# Substitutions in a nanobody designed against a Y3-like domain protein

The target is a glycan binding protein Y3-like domain-containing protein.

Target sequence: MKTTTILATLAVVLGASIDGVTATCFRSGDIFQDKGNARWHVERACKGYDNQQGFFQGTFAAGESKYTCVQGSTTQKYDITVRNENTNAAIDLNDDDCVLRLHNEINGCDHGGDSTVSGWRFIVDPNNGIC

Starting nanobody, numbered sequentially like the target: QVQLVESGGGSVQPGESLRLSCQASGRLSNFLSVAWYRQAPGKQRELVARITYIGKTIYGDSAWGRFTISRDNTRNTVYLQMTSLNVEDTAVYYCNGERPAPGGPYILEDYWGRGTQVTVSS

All structures and outcomes here are computed predictions, untested by experiment.

## Y53R

Y53R, in the binder's CDR2, is predicted to be harmful. Neither sequence is placed reliably on the target, so contacts cannot explain the result. The starting nanobody remains the parent sequence, the best design so far, on which the next variant is built.

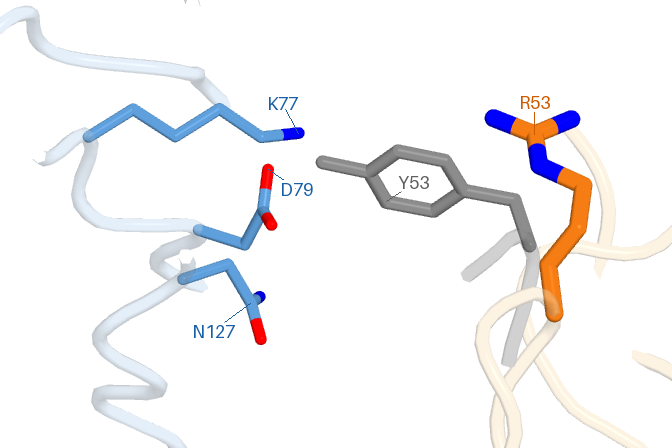
Y53R, with the old side chain in gray, the new one in orange and target K77, D79 and N127 in blue. Each close-up shows one of several predicted models, with close polar atoms joined by dashes; the discussion ignores those that don't recur across predictions.

## I54K

I54K, also in CDR2, is predicted to be very helpful. The binder now adopts a defined position, with K54 resting against target N127 and hydrogen bonding to the backbone of N128. Lysine's amino group, which isoleucine lacks, plausibly anchors the loop. This variant becomes the parent sequence.

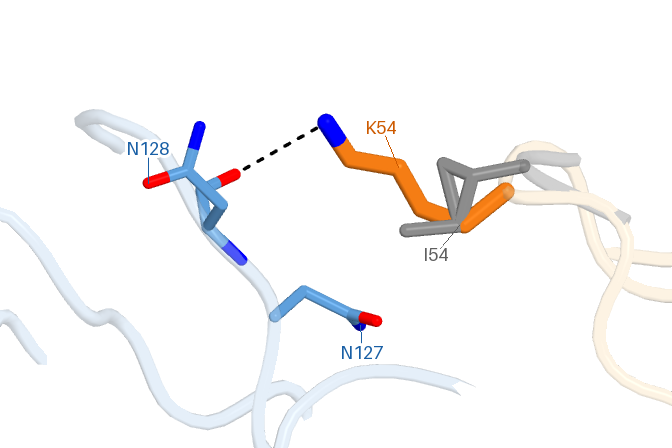
I54K beside target N127 and N128.

## K56R/I107R/L108G

This combination is predicted to be very harmful, and the binder's placement becomes uncertain. In the parent sequence, K56 lies against target F26 and G29, forms a salt bridge with D125 and hydrogen bonds to the backbones of H111 and P126. In CDR3, I107 meets target E64, while L108 contacts target S65 and Y67. Arginine may fit the lysine site poorly, and glycine removes leucine's packing surface, but their effects cannot be separated.

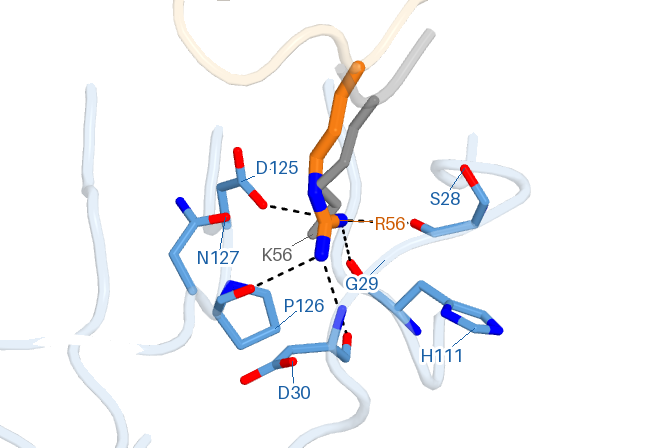
K56R among target S28, G29, D30, H111, D125, P126 and N127.

## N30D/I58M/Y106N

Together, these substitutions are predicted to be helpful. M58 keeps isoleucine's contacts with target T24, C25, F26 and D114. N106, like the tyrosine before it, touches target F55 and pairs through its backbone with Y67. Binder position 30 makes no lasting contact in either form.

The backbone of binder T57 gains a hydrogen bond to target S28, perhaps because the flexible methionine lets CDR2 settle, although no single substitution can be credited. All three enter the parent sequence.

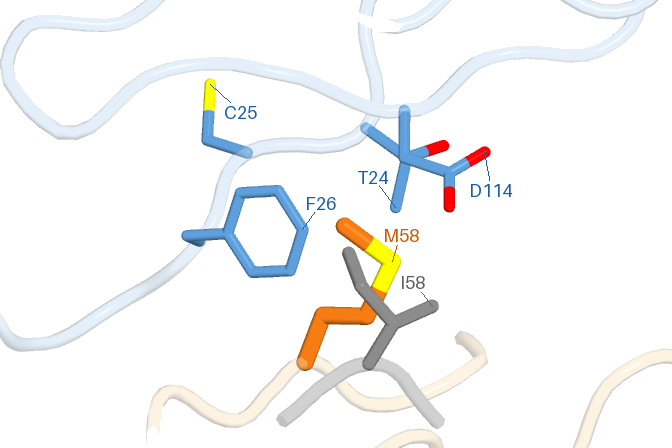
I58M with target T24, C25, F26 and D114.

## Y59L/D110N

Y59L/D110N is predicted to be harmful. Binder D110 forms a salt bridge with target R83, whereas neutral N110 only grazes S65 and R83. L59 brushes target R27, where tyrosine had no stable contact, and binder T57 loses its bond to target S28. The lost charge pair is a likely contributor.

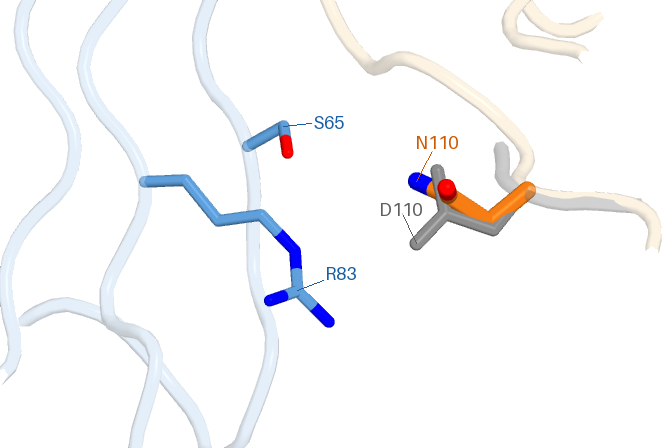
D110N near target S65 and R83.

## N106L/L108P

This CDR3 pair is predicted to be very harmful. In the parent sequence, N106 and L108 form backbone hydrogen bonds with target Y67 and S65, respectively. Both bonds disappear: L106 only skims target K66 and Y67, and P108 retains packing with S65 alone. Proline lacks an amide hydrogen and restricts the backbone, so it probably suits this strand pairing poorly.

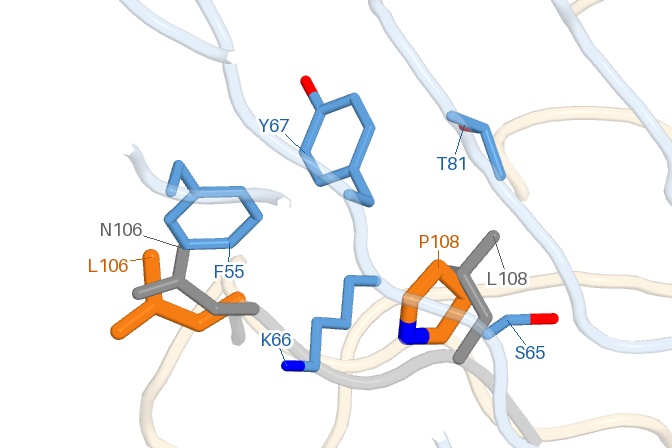
N106L/L108P with target F55, S65, K66, Y67 and T81.

## K54T/G55Q/M58W

Changing these three CDR2 residues is predicted to be very harmful. T54 hydrogen bonds to target N127 but gives up lysine's bond to N128, while binder position 55 stays in marginal contact with target S28. W58 retains target T24 but loses methionine's contacts with C25, F26 and D114, suggesting that its rigid ring fits badly. The bond from binder T57 to target S28 also goes.

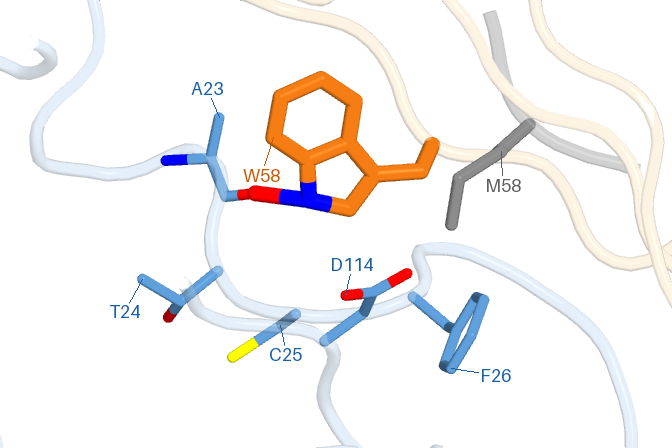
M58W with target A23, T24, C25, F26 and D114.

## A101S/G104I

A101S/G104I is predicted to be helpful. Neither CDR3 position contacts the target consistently before or after, so contacts do not explain the gain, though an effect on loop shape is possible. Both substitutions join the parent sequence.

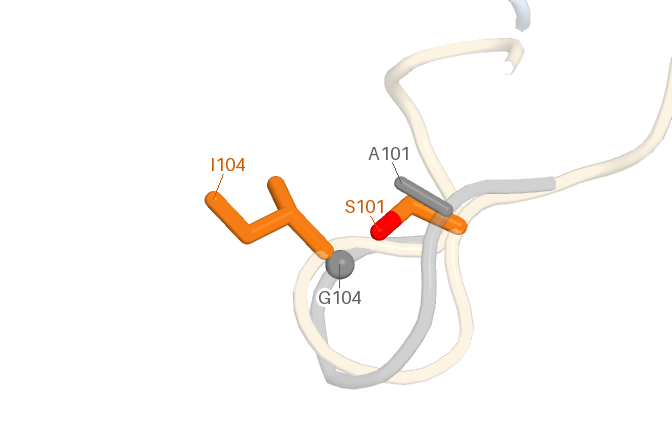
A101S/G104I, with no target residue close enough to be drawn.

## T57D/L108H

This variant is predicted to be very harmful. D57 preserves threonine's backbone pairing with target R27 and still bonds to S28. H108, however, trades leucine's packing and backbone bond for glancing contacts with target S65, Y67 and T81. Binder L32 and Y53 lose their packing against target Y67 and D79, respectively, and binder N106 loses a hydrogen bond to Y67. A new salt bridge from binder E98 to target R83 apparently cannot offset this loosening.

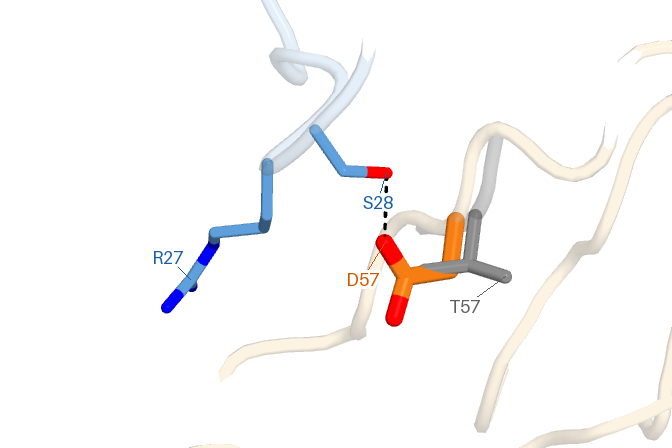
T57D beside target R27 and S28.

## E98T

On its own, E98T in CDR3 is predicted to be harmful. Glutamate forms a salt bridge with target R121, whereas the shorter, neutral threonine makes no persistent contact. The position therefore appears to benefit from reach and negative charge.

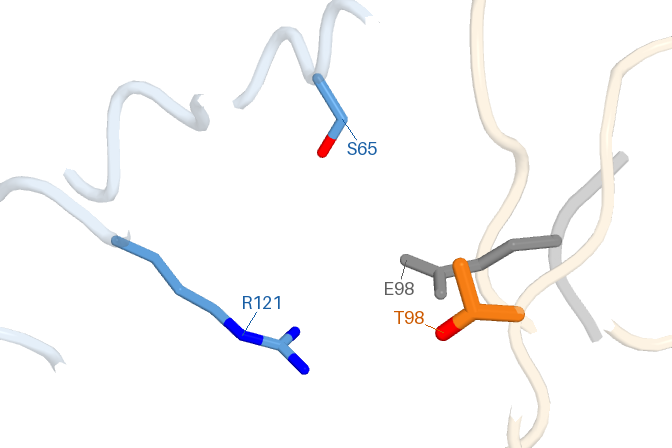
E98T near target S65 and R121.

## L32F/E98Q

L32F/E98Q is predicted to be very harmful. In CDR1, F32 keeps leucine's contact with target Y67 and adds D79. Q98 replaces the salt bridge to target R121 with a hydrogen bond to S65. Lost charge or added bulk may be responsible, and relieving the like-charge approach between binder K54 and target K77 does not rescue the variant.

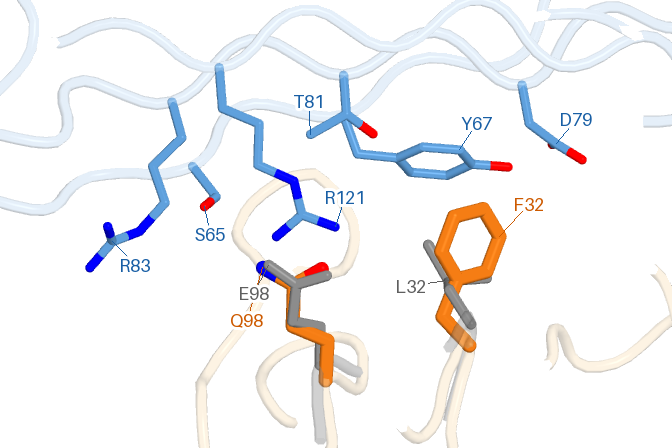
L32F/E98Q with target S65, Y67, D79, T81, R83 and R121.

## Y53H/N106W

These two substitutions are predicted to be very harmful together. Binder Y53 hydrogen bonds to target K77 and D79, while the shorter histidine only brushes these residues and N127. W106 keeps the contact with target F55 and backbone pairing with Y67, but loses asparagine's additional bond to that backbone. Either loss could matter, even though binder K54 no longer crowds target K77.

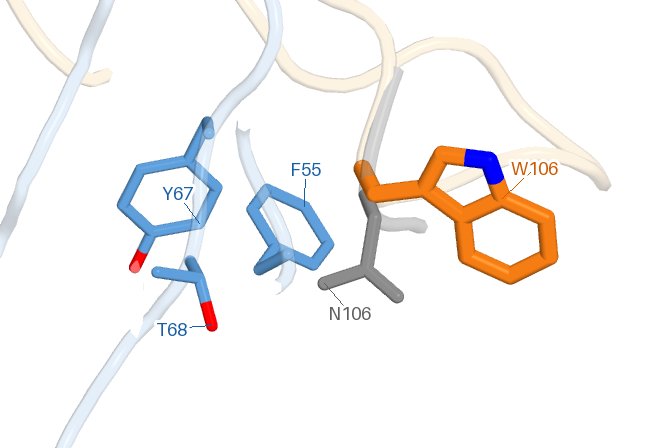
N106W with target F55, Y67 and T68.

## L32A/L108I/D110E

This triple substitution is predicted to be harmful. E110 preserves the salt bridge with target R83, but A32 no longer reaches target Y67. I108 still lies against target S65 and Y67, without leucine's backbone bond to S65. Binder Y53 also loses packing with target D79. These losses probably outweigh the separation of binder K54 from target K77.

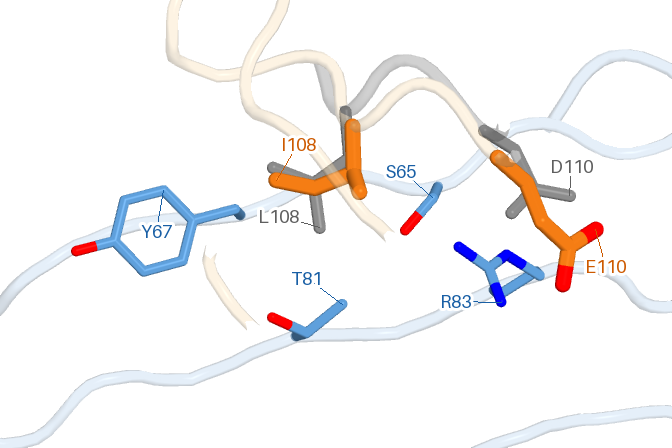
L108I/D110E with target S65, Y67, T81 and R83.

## T52F/K54Y/M58E

T52F/K54Y/M58E is predicted to be very harmful, leaving no reliable model of the complex. In the parent sequence, T52 and M58 both contact target F26, and K54 bonds to target N128. Two new aromatic rings may crowd CDR2, and E58 would put negative charge near target D114, but neither explanation is tested separately.

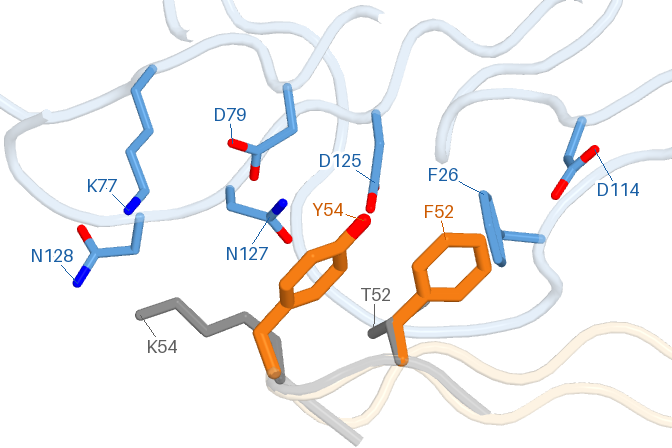
T52F/K54Y laid onto the parent sequence's pose, with target F26, K77, D79, D114, D125, N127 and N128.

## S33D/E98L

This pair is predicted to be very harmful. L98 gives up glutamate's salt bridge with target R121, while D33 in CDR1 forms one where serine made only slight contact. D33 also sits close to the acidic target D114, so repulsion may make the relocated charge a poor replacement.

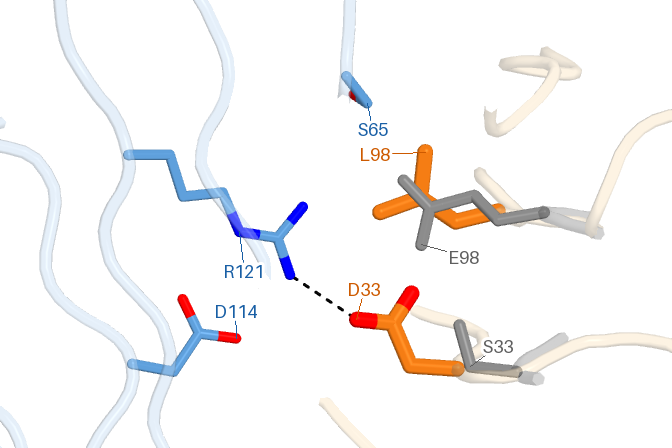
S33D/E98L with target S65, D114 and R121.

## I107A/L108Y

In CDR3, I107A/L108Y is predicted to be very harmful. A107 loses isoleucine's contact with target E64 and only grazes S65. Y108 keeps packing with target S65 and Y67 and adds T81, but forfeits the backbone bond to S65. Binder Y53 loses packing with target D79, and binder N106 a bond to target Y67. The larger ring may push the loop out of alignment.

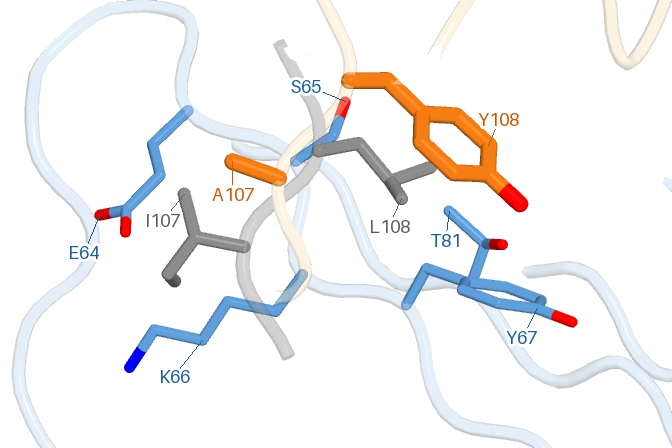
I107A/L108Y with target E64, S65, K66, Y67 and T81.

## K56Y/E98Y

Introducing these two tyrosines is predicted to be very harmful, and no dependable placement remains. The parent sequence's salt bridges, from K56 to target D125 and from E98 to target R121, both require a charge that tyrosine lacks. A rigid ring is also unlikely to reproduce lysine's bonds to the target backbone.

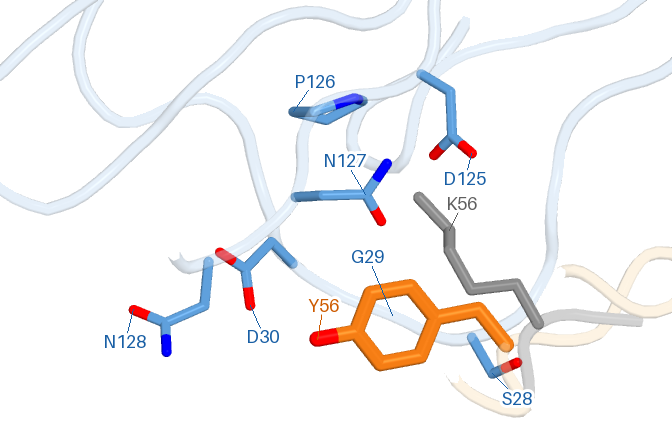
K56Y among target S28, G29, D30, D125, P126, N127 and N128.

## Y53S

Y53S alone is predicted to be very harmful. Tyrosine hydrogen bonds to target K77 and D79 and rests against D79, whereas serine holds no stable contact. A hydroxyl seems insufficient without the ring that carries it to the target.

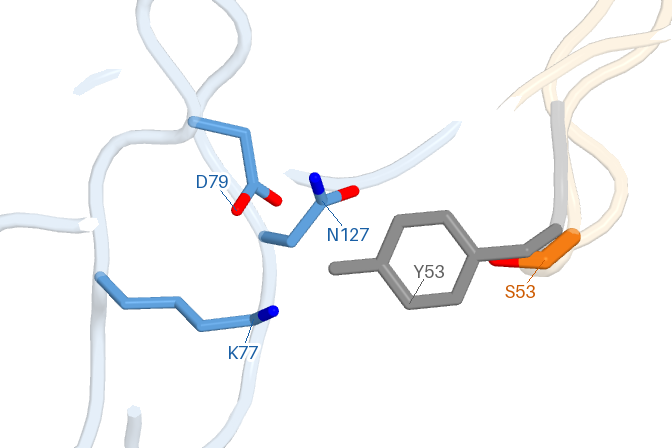
Y53S near target K77, D79 and N127.

## The final design and what the predictions favor

The best design carries N30D/I54K/I58M/A101S/G104I/Y106N. It is predicted to be far better than the start, with a confidently modelled interface.

Final sequence: QVQLVESGGGSVQPGESLRLSCQASGRLSDFLSVAWYRQAPGKQRELVARITYKGKTMYGDSAWGRFTISRDNTRNTVYLQMTSLNVEDTAVYYCNGERPSPGIPNILEDYWGRGTQVTVSS

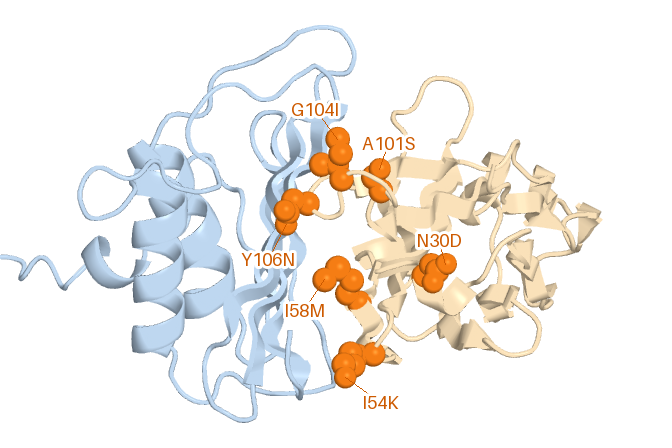
The final complex, with the target in pale blue, the binder in pale orange and side chains that differ from the start as orange spheres.

The predictions favor an interface carried by CDR2 and CDR3. Single substitutions give the clearest support: tyrosine at binder position 53 for target K77 and D79, lysine at 54 for target N127 and N128, and glutamate at 98 for target R121.

Other preferences are inferred from combined changes. In CDR2, the predictions favor lysine at 56 for target D125 and the surrounding backbone, and a flexible hydrophobic residue at 58 beside target F26. In CDR3, they favor N106 and L108 pairing with the target strand at Y67 and S65, and an acid at 110 facing target R83. Binder L32 adds medium-sized hydrophobic packing against target Y67.

The predictions disfavor removing these salt bridges, shortening binder Y53, introducing bulky rings at binder positions 58 or 108, and disturbing CDR3's backbone pairing, even when a new contact is gained in exchange.